An antibody Fv sits on a largely helical surface of a PilT domain-containing protein from Chromatiaceae, possibly one domain of a longer chain. The heavy chain lies over an alanine-rich helix and the short stretch after it, while the light chain spans an earlier helix and the C-terminal one. All structures and outcomes here are model predictions, untested by experiment.

Target sequence: MNPPLKTLFDISVLVDALTNAEHPAPESSAALTLAATGHITGYVCAATIESLHDLLARTHGYPGASAKLSALRAMLEIAPVDAEVIDSAMGLGWRYFDDALIHECARVNGLDRVISLNAPDFDAATLPVLAPGELLRQVQAAAA

Starting antibody: VH: QVQLQESGPGLVKPSETLSLTCTVSGYSINDKSILNWIRQPFGKGLEWMGYIFGGGFTEFNPSLKNRVTISRDTSKNQFSLKLSSVTAADTAVYYCARGEAKKPEYYWGQGTTVTVSS VL: DIQMTQSPSSLSASVGDRVTITCRASQDIYSLLNWYQQKPGKAPKLLIYYASSLASGVPSRFSGSGSGTDYTFTISSLQPEDIATYFCQQYYSLPLTFGGGTKLEIK

Predicted starting complex, target first:
């Protein structure tokens, strides 16, 4: 019996999921539903929370951003960012530090994969980096 | 054992606001609770009206537009529905339902009939 | 909105029969689908979640299968207490939507 795999959600997926309630088939929202229903163990990097609040507050005001973050906190665990995560991310020497930080946050905290709308930008990744549709297909196949 | 019970007036006049309360027992409403209202017009299918989740995050069916408000009162272990500007089309059986983040279980009330009539 | 087309709308079967009900979604829902049982005057009861996972306390004669747009609910050996309306519900995207239901009766 395998426990649900631990998946780190980057900001691109979270913004897409939190603003697309009326979109006919938002795969980002469905990926978050997998975490909300326990089919995966979902994580968000601690460093991502501040950026996400800022983005949401610009479009929904402070009360709206707080409500969405509260819902997110009920669904996802926090992956901490300490000196080891930061030092490890800096050591990768990747062109985009934010991508290195997300990847190393997942790896150092023992998570299994990253989900991102920008998966091709993680070209030197040592963990799987999936688009939302790929995650949905993998979780469905594993349950069969 | 988790139980949900809908309560409120069974008859509402057109153009007024329909107001229902769901009382929960055997479970304490918290920030992981997903608290829904669903209705079923007679002879028709079930229609999801919306939910309240987390610390107050709400989503509503676009078909109901700005007519729906859902709120909760954790001190009374209750959550409520308001539907404004009702018409005969809003005559239905109304259900409350509770889920919880990361768990599959969903518990529904028995439903309460609301008739919109002069 | 994702439309859920359920068939048949009604079904009559004998005790011991295998019963099959289908739901078709208007687009891929990635197995994010529930099956409910509702007896007259009673609250709906969750039987199956994630298309094929049995809810706690639900008898093993109930099962679900399918993927993509086509999903099937099965009762392997119909019992008298299974008289109910059965319906599917997708939770891939909001608004949550339901199949039209199948009224199951015993011959």
């Amino acid at each position: 019996m395998n426990p649900p795999l631990k998946t780190l959600f980057d900001i691109s997926v979270l913004v897409d999921a939190l603003t697309n309630a009326e979109h006919p088939a938002p795969e980002s929202s469905a990926a978050l539903t997998l975490a909300a229903t326990g089919h995966i163990t979902g994580y968000v990097c601690a460093a991502t929370i501040e950026s996400l609040h800022d983005l949401l507050a610009r479009t929904h005001g402070y009360p709206g951003a707080s409500a969405k973050l509260s819902a997110l906190r009920a669904m996802l665990e926090i992956a901490p960012v300490d000196a080891e995560v930061i030092d490890s991310a800096m050591g990768l020497g990747w062109r985009y530090f934010d991508d290195a930080l997300i990847h190393e946050c997942a790896r150092v905290n023992g998570l299994d994969r990253v989900i991102s709308l920008n998966a091709p930008d993680f070209d030197a990744a040592t963990l799987p980096v999936l688009a939302p549709g790929e995650l949905l297909r993998q979780v469905q196949a594993a349950a069969a | 054992q988790v139980q949900l019970q809908e309560s409120g007036p069974g008859l509402v006049k057109p153009s007024e606001t329909l107001s229902l309360t769901c009382t929960v027992s055997g479970y304490s409403i918290n920030d992981k609770s997903i608290l829904n209202w669903i209705r079923q017009p007679f002879g028709k299918g079930l229609e999801w009206m919306g939910y309240i989740f987390g610390g107050g995050f709400t989503e509503f069916n676009p078909s109901l537009k700005n007519r729906v408000t859902i709120s909760r009162d954790t001190s009374k272990n209750q959550f409520s529905l308001k539907l404004s500007s009702v018409t005969a089309a809003d005559t239905a059986v109304y259900y409350c339902a509770r889920g919880e983040a990361k768990k599959p279980e969903y518990y529904w009330g028995q439903g309460t009939t609301v008739t919109v009539s002069s | 909105d994702i439309q859920m087309t359920q068939s048949p709308s009604s079904l009559s079967a004998s005790v011991g029969d295998r019963v099959t009900i289908t739901c078709r979604a208007s687009q891929d829902i990635y197995s994010l689908l529930n099956w409910y049982q509702q007896k007259p005057g009673k609250a709906p009861k969750l039987l199956i979640y994630y298309a094929s996972s049995l809810a706690s306390g639900v008898p093993s004669r109930f099962s679900g299968s399918g993927s993509g747009t086509d999903y099937t609910f099965t009762i392997s050996s119909l019992q008298p207490e299974d008289i109910a309306t059965y319906f599917c519900q997708q939770y891939y995207s909001l608004p949550l939507t339901f199949g039209g239901g199948t009224k199951l009766e015993i011959k």

Residues are numbered sequentially along each chain, not by an antibody numbering scheme. Each mutant is built on and compared with the baseline, the best design so far.

## Tyrosine in CDR-H3

What does heavy-chain Lys102Tyr do? The modelled interface deteriorates sharply. The lysine makes a salt bridge to target Glu77, rests against Met75 and shares a backbone hydrogen bond with Ala36. The mutant cannot be placed with confidence, but losing the positive charge beside Glu77 is a plausible cause.

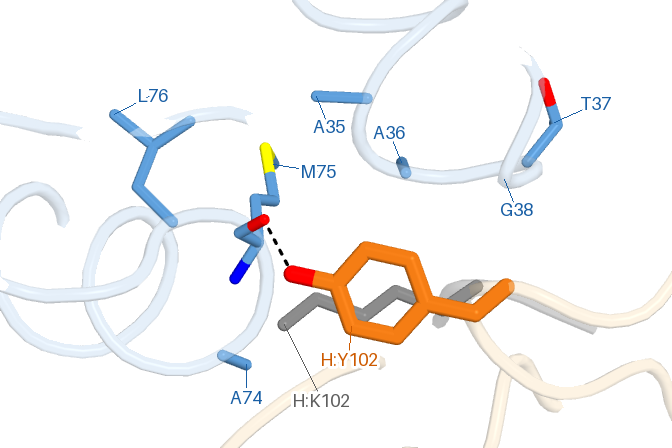
Heavy-chain Lys102Tyr near target Ala36, Met75 and Leu76, with the old side chain gray, the new one orange and target residues blue. Throughout, dashed lines are the polar contacts of just the one model drawn; only those that persist from model to model count as bonds in the text.

## Isoleucine in CDR-L1

How does light-chain Tyr30Ile fare? It brings a large deterioration, with no reliable pose. Tyrosine hydrogen-bonds to target Glu27 and leans on Leu136. Isoleucine is shorter and has no hydroxyl, so it probably cannot serve both partners.

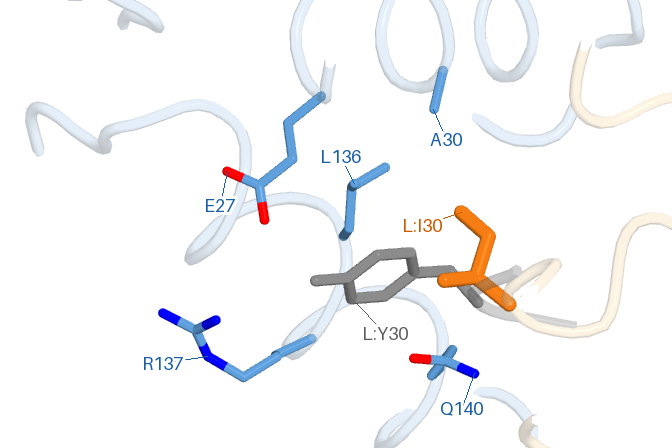
Light-chain Tyr30Ile with target Glu27, Leu136 and Arg137.

## A shorter acid

And heavy-chain Glu100Asp? The modelled interface deteriorates badly, leaving the pose uncertain. The glutamate only grazes target Ala36 and aspartate keeps its charge, so the contacts do not explain this result.

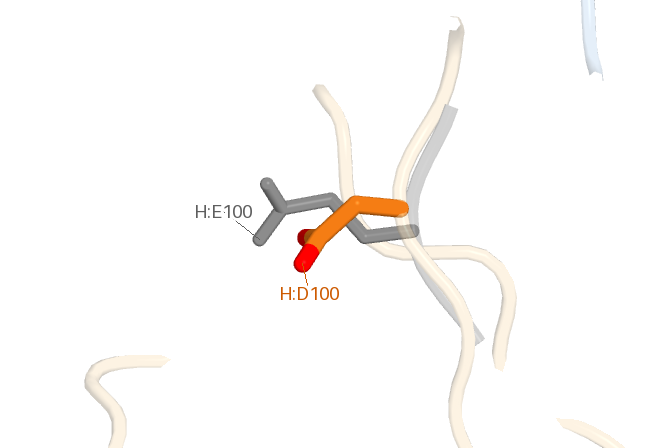
Heavy-chain Glu100Asp, with no target residue close enough to draw.

## Valine in CDR-H1

What comes of heavy-chain Lys32Val? The result is a steep deterioration. Both side chains merely brush target Ala74, yet light-chain Ser31 loses its backbone hydrogen bond to target Gln140. That distant change suggests a shift in how the whole antibody sits.

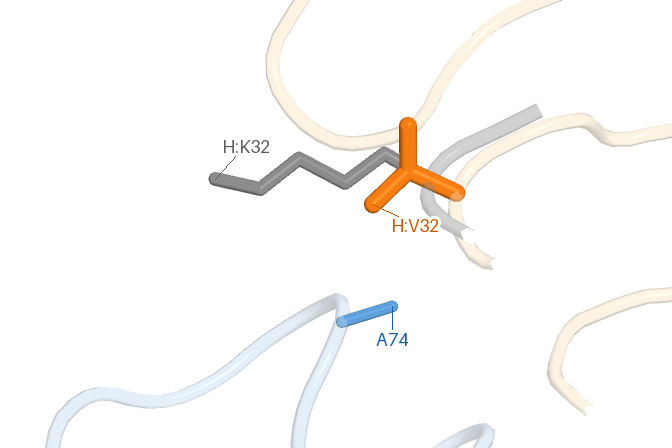
Heavy-chain Lys32Val beside target Ala74.

## Tryptophan in CDR-L1

What about light-chain Tyr30Trp? The modelled interface deteriorates, though less than with isoleucine. Tryptophan keeps the contact with target Leu136 and reaches Arg137, but the hydrogen bond to Glu27 goes, as does the backbone bond from light-chain Ser31 to target Gln140. An aromatic ring seems to do part of the job, with tyrosine's shape and hydroxyl fitting better.

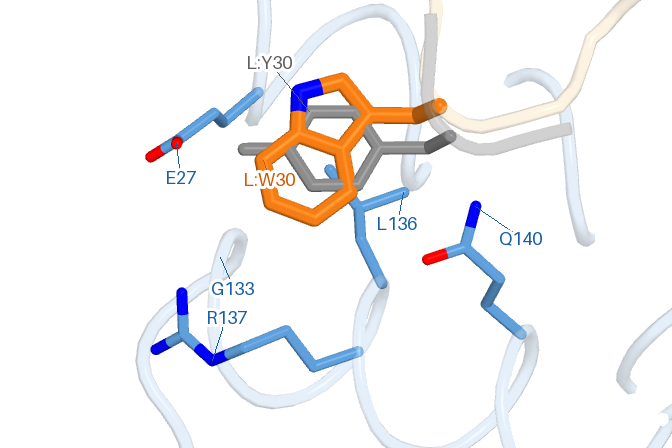
Light-chain Tyr30Trp among target Glu27, Leu136, Arg137 and Gln140.

## Leucine at position 53

How does heavy-chain Phe53Leu compare? It makes the modelled interface deteriorate. In CDR-H2, the phenylalanine covers target Ala71, Ala74 and Met75, whereas leucine reaches only Ala71. Heavy-chain Gly55 also loses its backbone hydrogen bond to target Ser70. Alanines leave a flat, nonpolar surface, which a broad ring probably covers better.

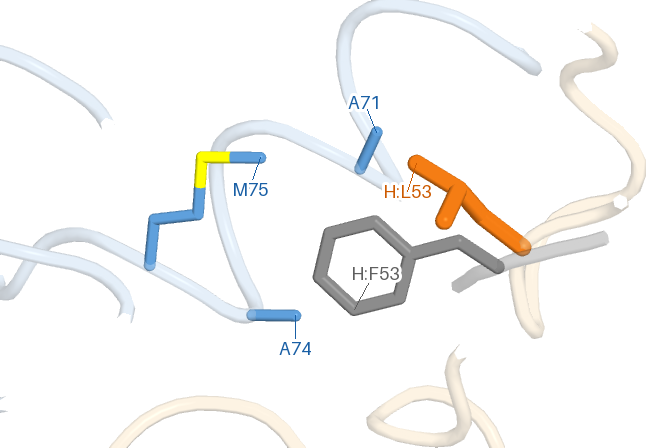
Heavy-chain Phe53Leu against target Ala71, Ala74 and Met75.

## Changes in both chains

What happens with heavy-chain Lys32Leu + Gly55Asp and light-chain Leu32Glu? The deterioration is severe, and no dependable pose emerges. In the baseline, heavy-chain Lys32 skims target Ala74, Gly55 bonds to Ser70 through its backbone, and light-chain Leu32 touches Ala30. Two new acids near mostly nonpolar surface could be costly to bury, but no single mutation can be blamed.

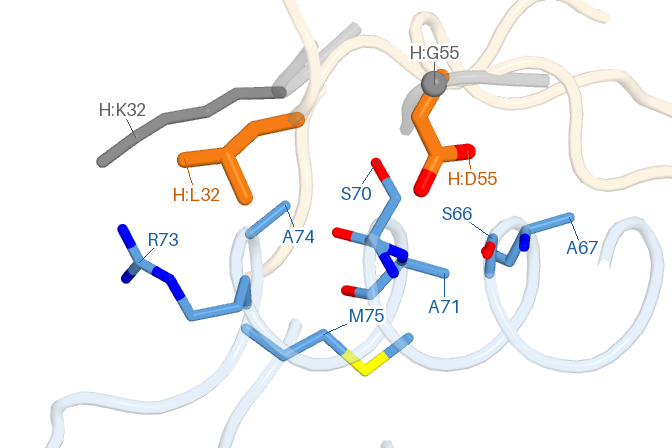
Heavy-chain Lys32Leu + Gly55Asp, laid onto the baseline pose near target Ser70, Ala71 and Ala74.

## Three light-chain tyrosines

Where does light-chain Tyr49Val + Tyr91Trp + Tyr92His lead? The modelled interface deteriorates greatly, and the antibody has no confident placement. Framework Tyr49 lies against target His39, while in CDR-L3 Tyr91 meets Thr33 and Thr37, and Tyr92 meets Ala30. Reshaping all three may spoil the fit along this helix, though their separate effects are unknown.

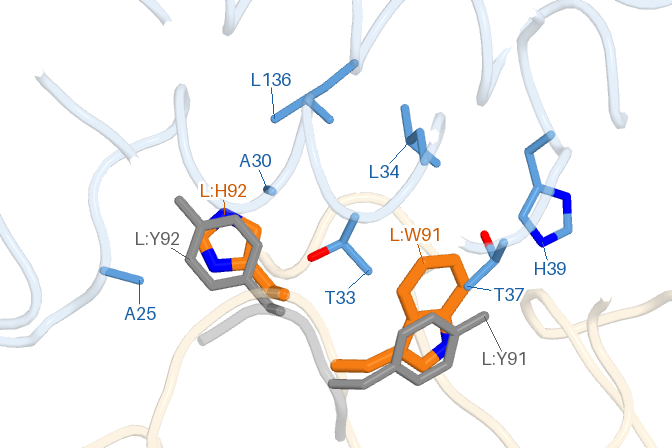
Light-chain Tyr91Trp + Tyr92His with target Ala30, Thr33, Thr37 and His39.

## Leucine at position 57

How does heavy-chain Phe57Leu compare? The modelled interface improves. Leucine keeps this CDR-H2 position's contacts with target Ala67 and Ala71 and gives up Lys68, while heavy-chain Lys32 now settles against target Ala74. The smaller side chain may let the heavy chain seat more comfortably on the helix. This mutant becomes the baseline.

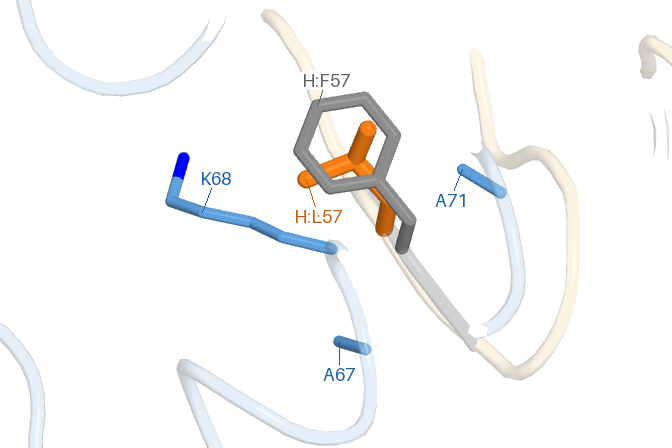
Heavy-chain Phe57Leu beside target Ala67, Lys68 and Ala71.

## Arginine in CDR-H3

What does heavy-chain Lys102Arg do? The modelled interface is essentially unchanged. Arginine retains the links to target Ala36, Met75 and Glu77 and adds hydrogen bonds to the backbone of Ala74, Met75 and Leu76. However, it approaches the like charge of target Arg73, and heavy-chain Lys32 loses its packing on Ala74. Gains and costs may cancel, and the baseline keeps its lysine.

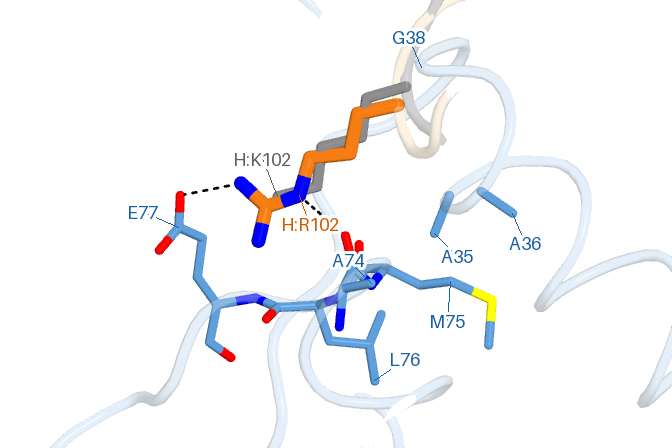
Heavy-chain Lys102Arg with target Ala36, Ala74, Met75, Leu76 and Glu77.

## Proline in CDR-H1

And heavy-chain Asp31Pro? Here the modelled interface deteriorates. Either residue makes only glancing contact with target Ser70 and Ala74, but heavy-chain Phe53 slips off Ala74 and Gly55 loses its bond to Ser70. Proline's rigid backbone may displace the neighbouring CDR-H2 loop.

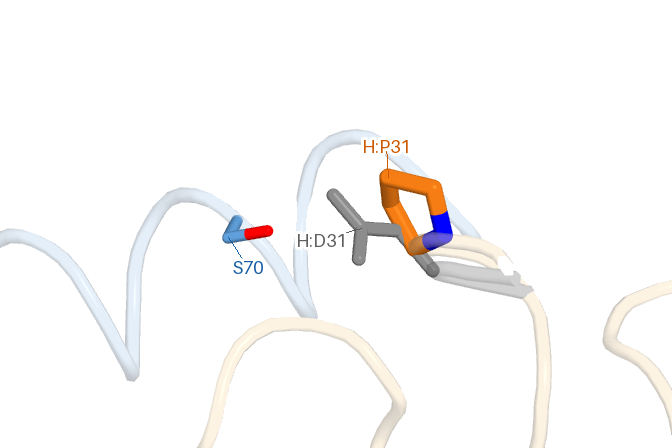
Heavy-chain Asp31Pro near target Ser70.

## Three heavy-chain loops

What happens with heavy-chain Asp31Pro + Phe53Trp + Lys102Arg? Together they improve the modelled interface. Trp53 covers target Ala71, Ala74 and Met75. Arg102 keeps the Ala36 bond and Glu77 salt bridge and adds hydrogen bonds to the Met75 and Leu76 backbone, still close to target Arg73. Pro31 remains peripheral, and the bond from heavy-chain Gly55 to target Ser70 is lost.

Since proline alone hurt and arginine alone was neutral, it is tempting to credit the broader tryptophan ring. But Phe53Trp is never tried by itself, and the mutations may depend on one another. All three join Leu57 in the new baseline.

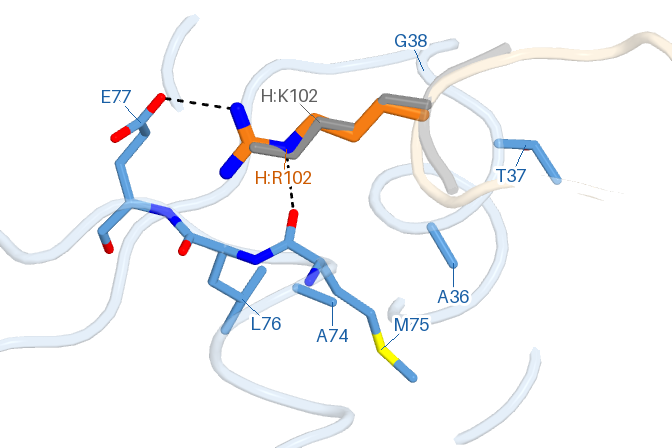
Heavy-chain Lys102Arg in the triple mutant, with target Ala36, Met75, Leu76 and Glu77.

## Aspartate, methionine and isoleucine

How does heavy-chain Ser33Asp with light-chain Leu32Met + Ala55Ile fare? The modelled interface holds about level, so the baseline stays. Heavy-chain position 33 and light-chain position 55 have no lasting target contact before or after. Met32 presses on target Ala30, Thr33 and Leu34, where leucine by now makes only faint contact. Light-chain Tyr50 gains packing on target Gln140, but Tyr91 loses Thr33, perhaps an even trade.

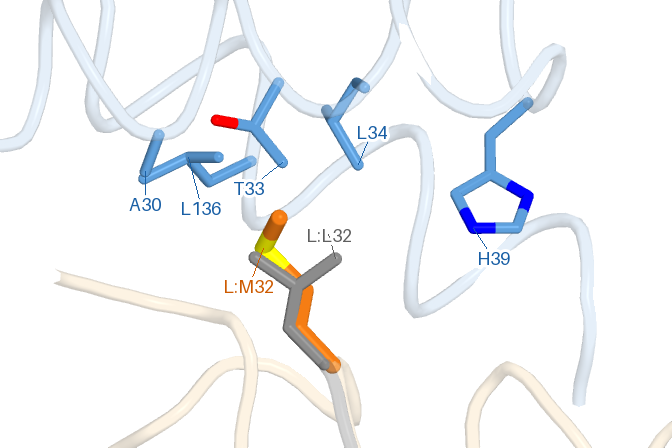
Light-chain Leu32Met in the triple mutant, near target Ala30, Thr33 and Leu34.

## Proline in CDR-H2

What comes of heavy-chain Gly55Pro? A major deterioration follows, with no trustworthy pose. The glycine now only skirts target Ala67 and Ser70, so there is little direct contact to lose. More likely, the loop needs a backbone shape that glycine allows and proline forbids.

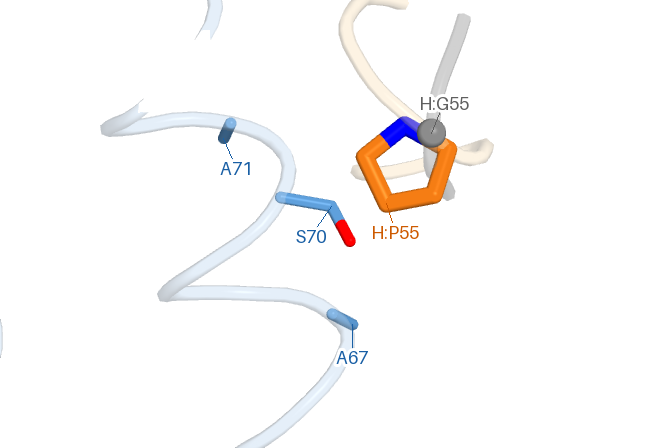
Heavy-chain Gly55Pro next to target Ala67, Ser70 and Ala71.

## Threonine and two tyrosines

What about heavy-chain Gly55Thr + Glu100Tyr with light-chain Ser93Tyr? The modelled interface deteriorates markedly, despite new contacts. Thr55 packs against target Ser70 and Ala71, and Tyr93 against Pro26 and Ser29, where the old residues hardly reached the target. Tyr100, like the glutamate, only grazes Ala36. Heavy-chain Leu57 loses target Ala67, hinting that threonine crowds CDR-H2, although any of the three could be responsible.

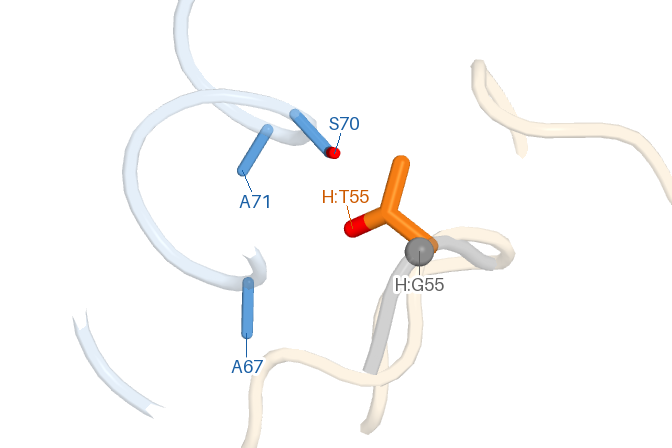
Heavy-chain Gly55Thr in the triple mutant, with target Ala67, Ser70 and Ala71.

## Methionine by itself

What does light-chain Leu32Met do alone? It leaves the modelled interface much as it was. Methionine firms up leucine's loose contact by lying against target Thr33 and Leu34, and light-chain Tyr50 again picks up Gln140. This spot appears to accept either nonpolar side chain, and the baseline retains leucine.

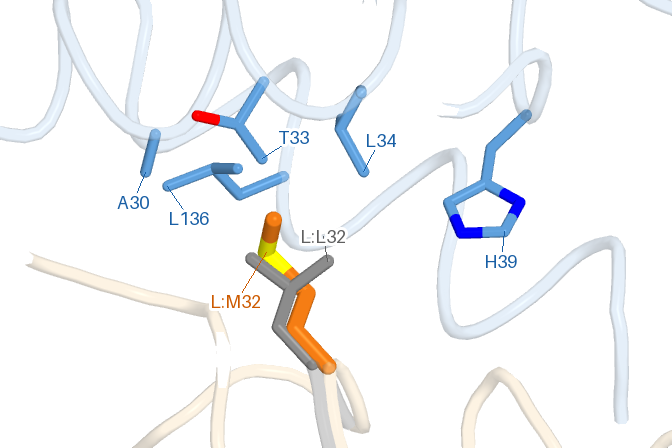
Light-chain Leu32Met near target Thr33, Leu34 and His39.

## Asparagine in CDR-L2

How does light-chain Tyr50Asn fare? The modelled interface deteriorates steeply. Tyrosine spans target His39, Val139 and Ala143 and hydrogen-bonds to the Gln140 backbone, while asparagine retains only His39. A new backbone hydrogen bond from light-chain Gly68 to target Gln140 does not compensate. The small amide seems unable to bridge from the His39 loop to the C-terminal helix.

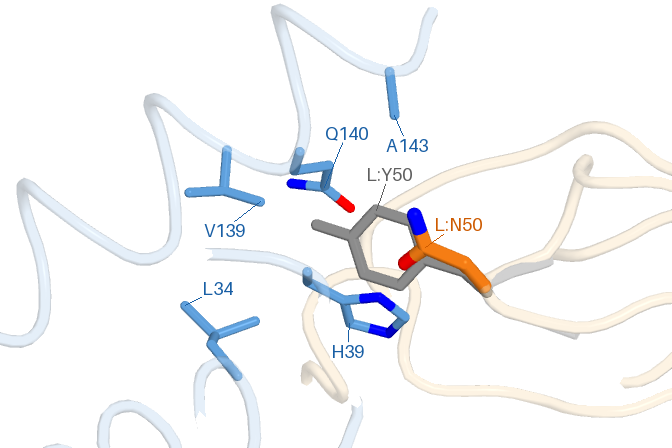
Light-chain Tyr50Asn with target His39, Val139, Gln140 and Ala143.

## What the predictions favor

The best design carries heavy-chain Asp31Pro + Phe53Trp + Phe57Leu + Lys102Arg and the original light chain. Its modelled interface is confidently placed and greatly improved over the start.

Best design: VH: QVQLQESGPGLVKPSETLSLTCTVSGYSINPKSILNWIRQPFGKGLEWMGYIWGGGLTEFNPSLKNRVTISRDTSKNQFSLKLSSVTAADTAVYYCARGEARKPEYYWGQGTTVTVSS VL: DIQMTQSPSSLSASVGDRVTITCRASQDIYSLLNWYQQKPGKAPKLLIYYASSLASGVPSRFSGSGSGTDYTFTISSLQPEDIATYFCQQYYSLPLTFGGGTKLEIK

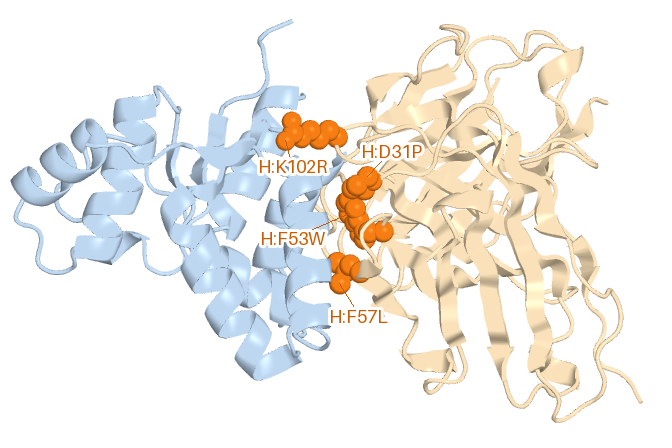
The whole final complex, with the target pale blue, the antibody pale orange and side chains that differ from the start as orange spheres.

On the heavy chain, the predictions favor a broad aromatic at position 53 over target Ala71, Ala74 and Met75, and the smaller leucine at 57 against Ala67 and Ala71. Position 102 suits a long, positive side chain, lysine or arginine, that reaches target Glu77 while its backbone bonds to Ala36. Gly55, Lys32 and Glu100 are best kept, since every mutant that replaces one of them deteriorates, however little they touch the target. Pro31 is supported only alongside Trp53 and Arg102.

On the light chain, they favor tyrosine at 50, linking target His39 to the C-terminal helix, and at 30, which in the best design rests on Leu136 and Arg137 without its earlier bond to Glu27. Ser31 hydrogen-bonds to target Gln140, and position 32 accepts leucine or methionine. Tyr49, Tyr91 and Tyr92, tested only as a group, cover the target from Pro26 to His39.

The things to avoid are shrinking the rings at heavy-chain 53 or light-chain 30 and 50, removing the charge that faces target Glu77, and stiffening CDR-H2 at its glycine. Extra contacts alone are a poor guide, because several mutants gain them without improving the modelled interface.